Interviewer: What surface does the binder cover?

Designer: A largely helical, hydrophobic patch, rich in aromatic side chains, on a phospholipid/glycerol acyltransferase from Acaryochloridaceae. Every structure and binding effect here is computed, not measured.

Interviewer: The target sequence is: MSPSANITSITSSISYPFTSFIYFFGRSIVIPAYFSSIKVSGLEKFPQEGPVVIAPTHRSRWDGIMVGYTFGRPVIGRDPRFMVTVNEMNGFQGWFIRQFGGFPIDPDQPSIAALRHGLDLLQAHEVLVIFPEGDVMRDRYVQYLKPGFARLAIQAQKKLKTGPAIKVVPVALDYGCAVPKQGCEIHVKIGCPLNATDYPGATKKAAANLSSDLKVALNGLLEHATLNPEVTTSVSS

The starting design, a 76-residue minibinder, is: HLSPEAREFASRWIEFLEENGYYDLLDRLRDVAENGGDKELADFGFAIMRNPGSEDYKAFVEFAKPLGDFLFNPDN

Backbone model:
């Protein structure tokens, strides 16, 4: 059996009672046992209603869990849905992601079903998580963003008939260690939402402009909120 | 009854309790897992977490370590 080759229908569902417990258990016991410090800044900027694309940096396989911690139901009152690669849907981490409405996408050939599900979620005014770099990156700063997230947001905005505009929320996940491990610090830095209606015109051009603005926003968060002297000064030479 | 996701969680919790001799809690958890749904399992967990002085809570905190290892280190 090949799980990645057999994705012909994409759905994501949430067991509300069970995930309520898992959120509480995870936030109270599991995650604090793995981090020495968890700091979140900018959460007041997060949209309380309407469709949202959370667009985090991607530096660790832990990133999805930390987005769930930061933007999960106990915090925002809404259930974010994750668009993740099929390779990350394996094993126990894959099980965990599926509890929170995660669904797979083939990063090389995104299926129409996966893209349609993402559009349907935004039309339903849901919160969607997309890692716009498309893979776990090693560079400190964002070098390149894949266009898929921006095209999805722009297309969804063009089809959206009522309610608040789609917001793209930049999120920098800044770990205190070079390679995240038990006992690390993390600072989750949340930027000002980008409003999809600010990007008019043809989808391809609008998406390019949105992607460019998102890249600037993410790098700004990495620069300003990273006041750890070692990170900034060590690369200044 | 239990969703596939909740059944997996319950199965790991049951296994832990059995291996570590928490037999009274084990019996109660098995009853919830066999006769209840996701809500009943969640309520069971919440009741334990609201009682941090209990033996049940101690067992649940000890369970959190191996569960966390699976979450953060799936390849070990």
């Amino acid at each position: 059996m090949s799980p990645s080759a057999n994705i012909t229908s994409i759905t994501s569902s949430i067991s509300y009672p069970f995930t309520s417990f898992i959120y509480f258990f995870g936030r109270s016991i599991v995650i604090p046992a793995y981090f020495s410090s968890i700091k979140v800044s900018g959460l007041e900027k997060f949209p309380q209603e309407g469709p949202v694309v959370i667009a985090p940096t991607h530096r660790s396989r832990w990133d999805g869990i930390m987005v769930g911690y930061t933007f999960g139901r106990p915090v925002i009152g809404r259930d974010p849905r994750f668009m993740v690669t099929v390779n990350e849907m394996n094993g126990f981490q894959g099980w965990f992601i599926r509890q929170f409405g995660g669904f797979p996408i083939d990063p090389d050939q995104p299926s129409i079903a996966a893209l349609r599900h993402g559009l349907d979620l935004l039309q339903a005014h849901e919160v969607l998580v997309i890692f716009p770099e498309g893979d776990v990156m090693r560079d400190r700063y964002v070098q390149y963003l894949k266009p898929g997230f921006a095209r999805l947001a722009i297309q969804a905005q063009k089809k959206l008939k009522t309610g608040p505009a789609i917001k793209v929320v930049p999120v920098a996940l800044d770990y205190g260690c070079a390679v995240p491990k038990q006992g690390c610090e993390i600072h989750v830095k949340i930027g000002c939402p980008l409003n999809a209606t600010d990007y008019p015109g043809a989808t391809k051009k609008a998406a390019a402009n949105l992607s460019s603005d998102l890249k600037v926003a993410l790098n700004g968060l990495l620069e300003h909120a990273t006041l750890n002297p070692e990170v900034t000064t060590s690369v200044s030479s | 009854h239990l969703s596939p996701e909740a059944r997996e969680f319950a199965s790991r919790w049951i296994e832990f309790l059995e291996e570590n001799g928490y037999y009274d809690l084990l019996d109660r958890l098995r009853d919830v897992a066999e006769n209840g749904g996701d809500k009943e399992l969640a309520d069971f967990g919440f009741a334990i977490m609201r009682n941090p002085g209990s033996e049940d809570y101690k067992a649940f905190v000890e369970f959190a370590k191996p569960l966390g290892d699976f979450l953060f280190n799936p390849d070990n």

What does changing the binder's methionine 49 to arginine do?

Designer: Met49, in helix 3, lies against the target's Phe21, Phe24, Phe25 and Ile29. The edit is predicted to impair binding severely. No reliable pose emerges, probably because a charge is costly to bury among those nonpolar side chains.

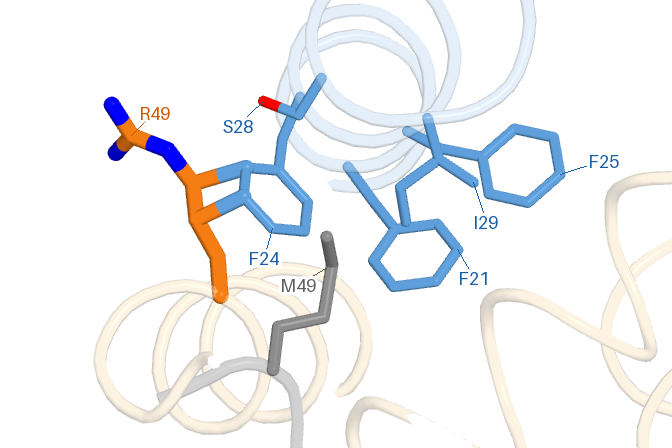
Methionine 49 to arginine near target Phe21, Phe24, Phe25 and Ile29, with the old side chain gray, the new one orange and target residues blue. In every panel, a dashed line is a polar contact in that particular model; some don't hold up in repeat predictions, and the text doesn't count them.

Interviewer: And phenylalanine 60 to tyrosine?

Designer: From helix 4, Phe60 meets the target's Phe21 and Phe25. Tyrosine is predicted to impair binding greatly, leaving the placement uncertain. The added hydroxyl may find neither room nor a hydrogen-bond partner.

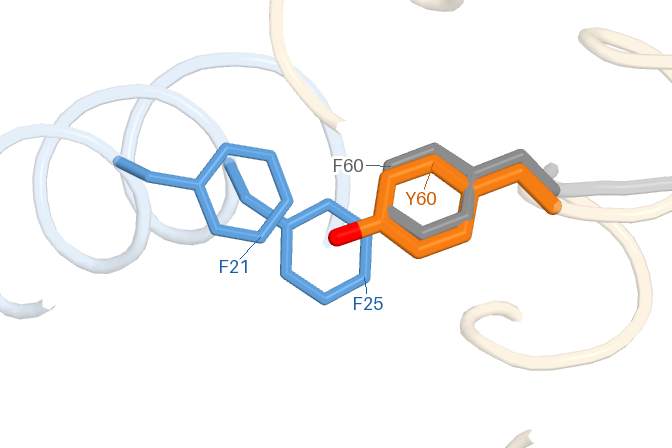
Phenylalanine 60 to tyrosine, with target Phe21 and Phe25.

Interviewer: What about phenylalanine 9 to methionine?

Designer: Phe9, in helix 1, nestles among the target's Phe18, Phe21, Ile22, Phe25 and Trp95. This edit is predicted to impair binding badly, and no dependable complex forms. Methionine is hydrophobic too, but a flexible chain probably cannot replace a broad ring here.

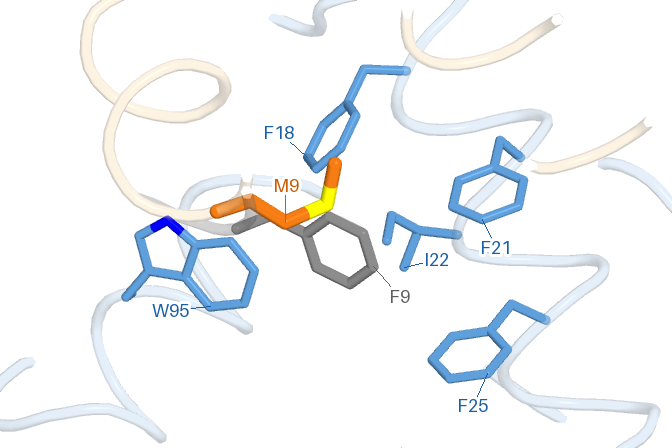
Phenylalanine 9 to methionine, with target Phe18, Phe21, Ile22, Phe25 and Trp95.

Interviewer: Alanine 6 to leucine?

Designer: Ala6, on the same helix, touches the target's Phe18. Leucine is predicted to impair binding sharply. The pose becomes unreliable, suggesting that only a small side chain fits.

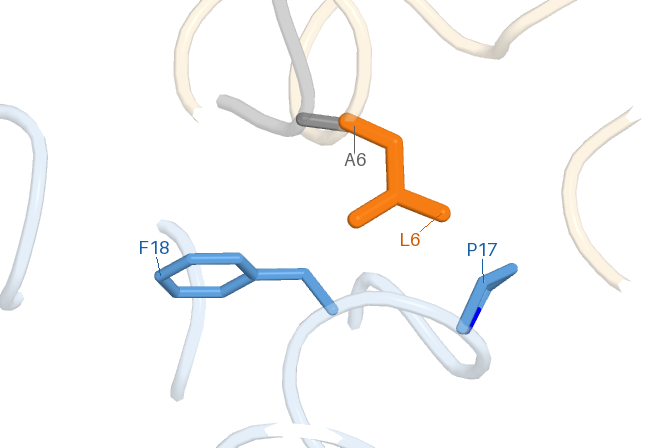
Alanine 6 to leucine, with target Pro17 and Phe18.

Interviewer: How does phenylalanine 60 to leucine fare?

Designer: It replaces the ring that meets the target's Phe21 and Phe25, and is predicted to improve binding greatly, becoming the running best. Leu60 keeps only Phe25, and the binder's Ala64 gains target Val30, while its Glu5, Glu8 and Phe9 lose contacts with target Trp95. Given the tyrosine result, a smaller nonpolar residue may let helix 4 settle more closely.

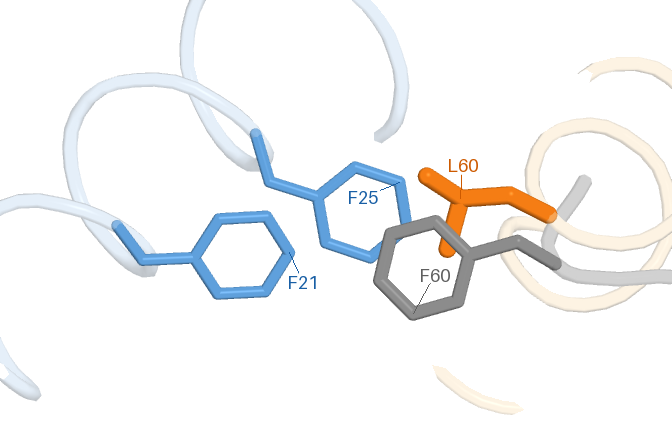
Phenylalanine 60 to leucine, with target Phe21 and Phe25.

Interviewer: With Leu60 in place, what about asparagine 51 to glutamine?

Designer: Asn51 sits in a binder loop without lasting target contact. Binding is predicted to stay about the same, so the edit is dropped. Gln51 also stays clear of the target. The contacts from helix 1 to target Trp95 return, apparently without benefit.

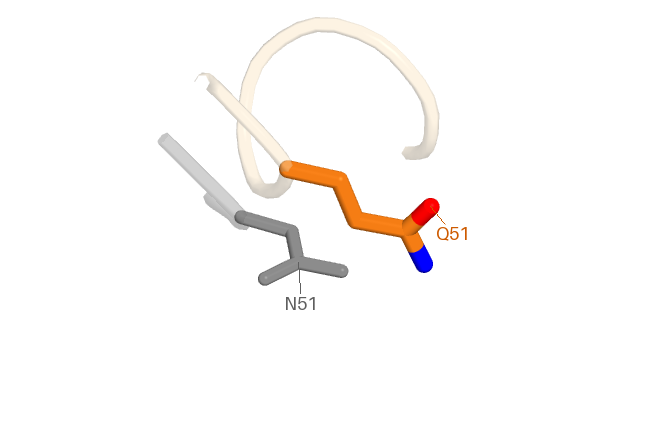
Asparagine 51 to glutamine, with no target residue close enough to draw.

Interviewer: Aspartate 38 to isoleucine?

Designer: Asp38, in helix 3, rests against the target's Phe18. Isoleucine is predicted to impair binding heavily, with no trustworthy pose. That contact doesn't explain it, though aspartate often stabilizes the start of a helix, which isoleucine does poorly.

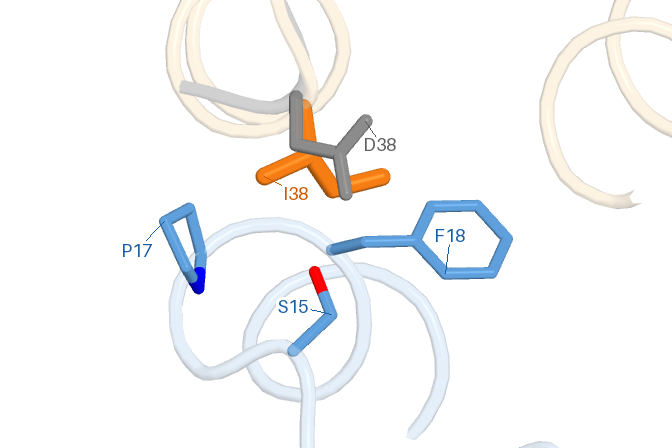
Aspartate 38 to isoleucine, with target Ser15, Pro17 and Phe18.

Interviewer: What happens with glutamate 5 to valine?

Designer: Glu5, in helix 1, now only grazes the target's Phe18, Arg98 and Gln99. Valine is predicted to improve binding and joins Leu60 in the running best. It sits against target Phe18, Trp95 and Gln99. The binder's Asp69 also gains a hydrogen bond to target Tyr34, while its Met49 loses target Phe21. A compact nonpolar group likely suits the neighboring rings better than a charge.

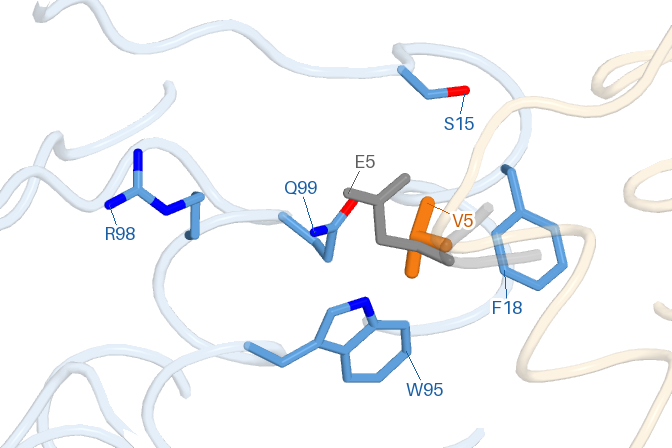
Glutamate 5 to valine, with target Phe18, Trp95, Arg98 and Gln99.

Interviewer: And leucine 67 to methionine?

Designer: Leu67, in helix 4, touches the target's Phe25. The edit is predicted to make little difference to binding and isn't kept. Met67 has no persistent contact, but the binder's Asp38 reaches target Pro17, and its Gly68 backbone hydrogen-bonds to target Tyr34, perhaps compensating.

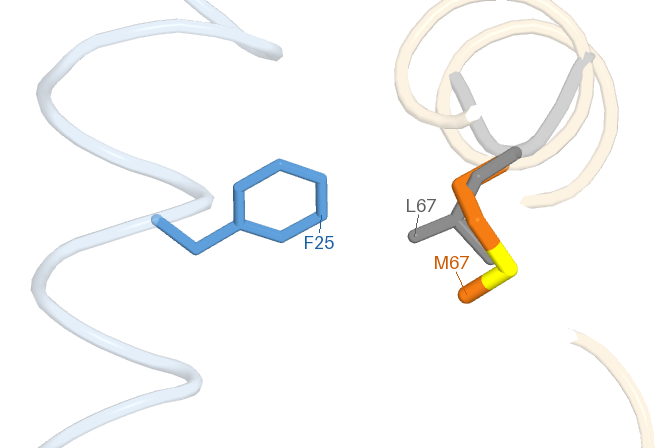
Leucine 67 to methionine, with target Phe25.

Interviewer: Lysine 39 to isoleucine?

Designer: Lys39, in helix 3, leans on the target's Pro17. Isoleucine is predicted to impair binding drastically, and the binder has no convincing placement. Perhaps this spot needs a flexible chain with a water-facing tip, but the contact alone doesn't tell us.

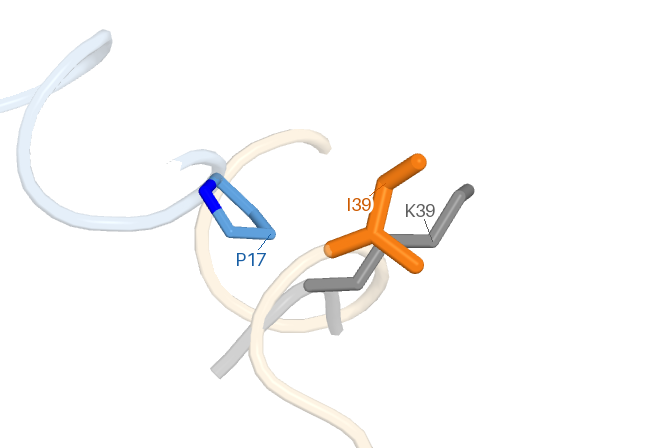
Lysine 39 to isoleucine, with target Pro17.

Interviewer: What about leucine 41 to phenylalanine?

Designer: Leu41, also in helix 3, contacts the target's Phe18. Predicted binding is essentially unchanged, so leucine stays. The new ring meets the same residue, while the binder's Arg12 gains target Phe92 and its Phe72 loses target Ile31. Either hydrophobic side chain seems to serve.

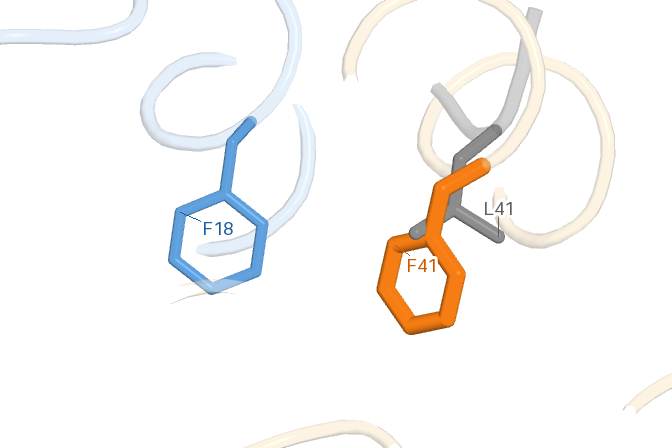
Leucine 41 to phenylalanine, with target Phe18.

Interviewer: Phenylalanine 46 to arginine?

Designer: Phe46, further along helix 3, covers the target's Ser20, Phe21 and Phe24. Arginine is predicted to impair binding strongly. It holds no stable contact, the binder's Asp38 and Leu41 lose target Phe18, and its Asp69 loses the hydrogen bond to target Tyr34. Replacing the broad nonpolar ring with a charged chain probably loosens the whole interface.

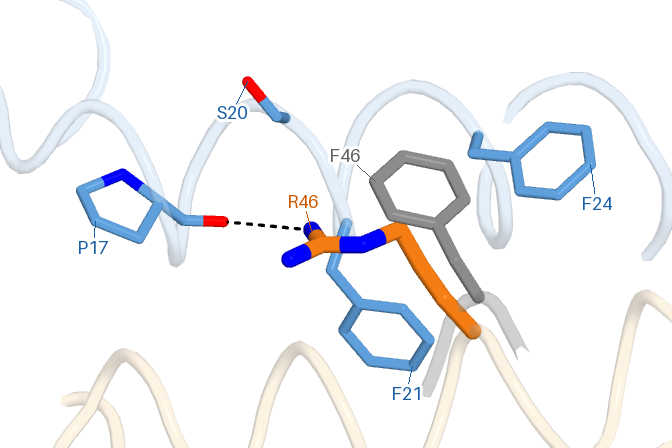
Phenylalanine 46 to arginine, with target Pro17, Ser20, Phe21 and Phe24.

Interviewer: How about proline 66 to valine?

Designer: Pro66, in helix 4, has no regular contact with the target. The edit is predicted to improve binding, and the running best now carries Val5, Leu60 and Val66. Val66 merely brushes target Gln182. The binder's Val5 and Phe9 gain target Phe92, and its Met49 regains target Phe21. Meanwhile Val5 loses target Gln99, and the binder's Phe72 loses target Ile31 and Tyr34. The effect looks indirect: removing proline restores a backbone hydrogen-bond donor and may let the helix reseat.

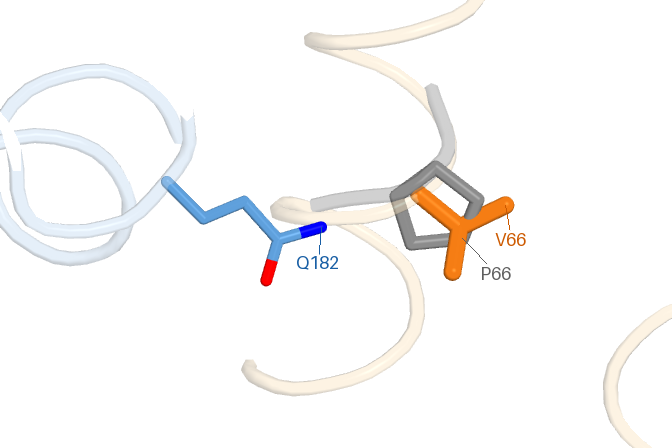
Proline 66 to valine, with target Gln182.

Interviewer: And methionine 49 to proline?

Designer: Met49 again spans the target's Phe21, Phe24, Phe25 and Ile29. Proline is predicted to impair binding severely, and no credible pose remains. Like arginine, it removes a long, uncharged side chain that seems to fit here, and it may also distort helix 3.

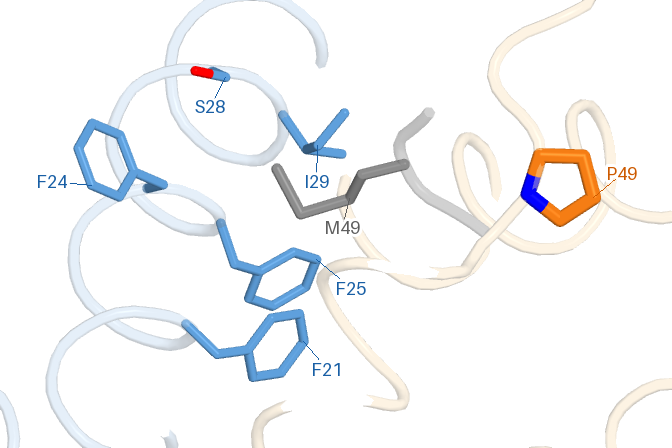
Methionine 49 to proline, with target Phe21, Phe24, Phe25 and Ile29.

Interviewer: Phenylalanine 70 to tyrosine?

Designer: Phe70, in helix 4, hydrogen-bonds through its backbone to the target's Gln93. The edit is predicted to leave binding much as it is, and isn't carried forward. Tyr70 keeps no consistent contact, which suggests this position contributes little directly.

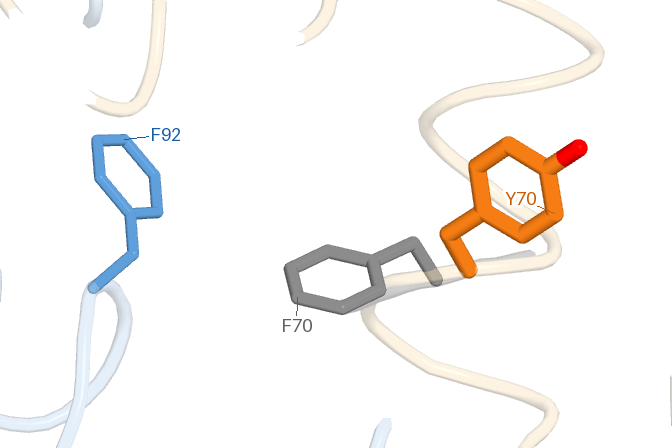
Phenylalanine 70 to tyrosine, with target Phe92.

Interviewer: What does phenylalanine 46 to valine do?

Designer: It replaces the ring lying over the target's Ser20, Phe21 and Phe24. Valine is predicted to impair binding, so phenylalanine stays. Val46 reaches only Phe21. Alongside the larger loss with arginine, this suggests that both nonpolar character and size matter.

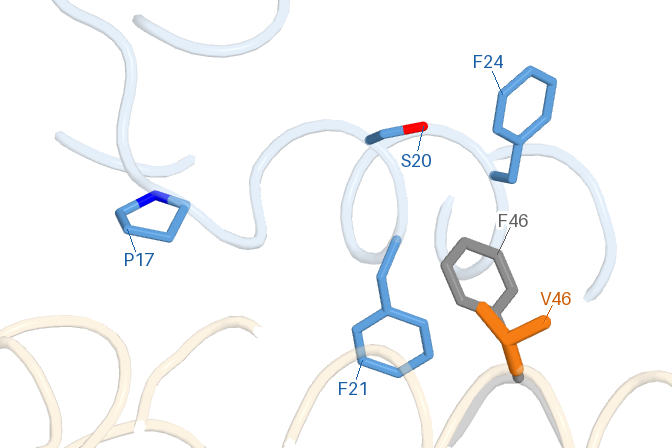
Phenylalanine 46 to valine, with target Pro17, Ser20, Phe21 and Phe24.

Interviewer: Which design is best overall?

Designer: The one combining phenylalanine 60 to leucine, glutamate 5 to valine and proline 66 to valine. It is predicted to bind far better than the start, with a confidently modelled interface.

Its sequence is: HLSPVAREFASRWIEFLEENGYYDLLDRLRDVAENGGDKELADFGFAIMRNPGSEDYKALVEFAKVLGDFLFNPDN

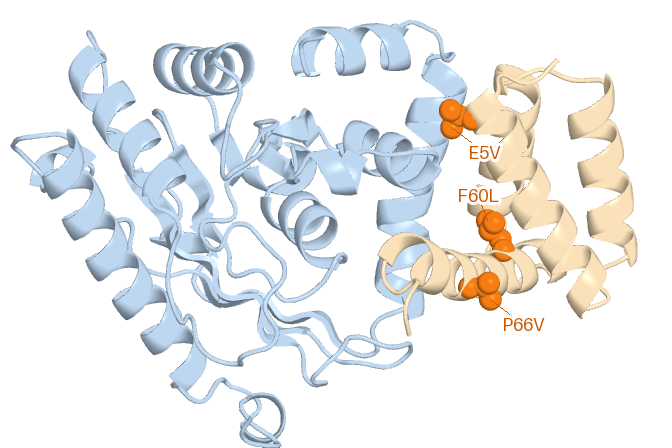
The whole final complex, with the target pale blue, the binder pale orange and side chains that differ from the start as orange spheres.

Interviewer: What does this target want from a binder?

Designer: The predictions favor well-fitted nonpolar side chains over the target's Phe18, Phe21, Phe24, Phe25 and Ile29. On the binder, that means aromatic rings at 9 and 46, methionine at 49, a small residue at 6 and leucine rather than a ring at 60. Valine suits position 5, beside target Phe92 and Trp95, and is preferred to proline at 66.

Near the binder's C-terminus, Leu71 and Phe72 together cover target Trp62, Ile65, Phe92 and Phe96, while its Asp69 and Asn73 hydrogen-bond to target Tyr34, though no trial edits those positions. Binder positions 41, 51, 67 and 70 tolerate conservative swaps without gain.

The predictions argue against arginine at 46 or 49, proline at 49, shrinking 46 and enlarging 6 or 60. Nor is extra hydrophobicity automatically helpful: they favor keeping the binder's Asp38 and Lys39 over isoleucine.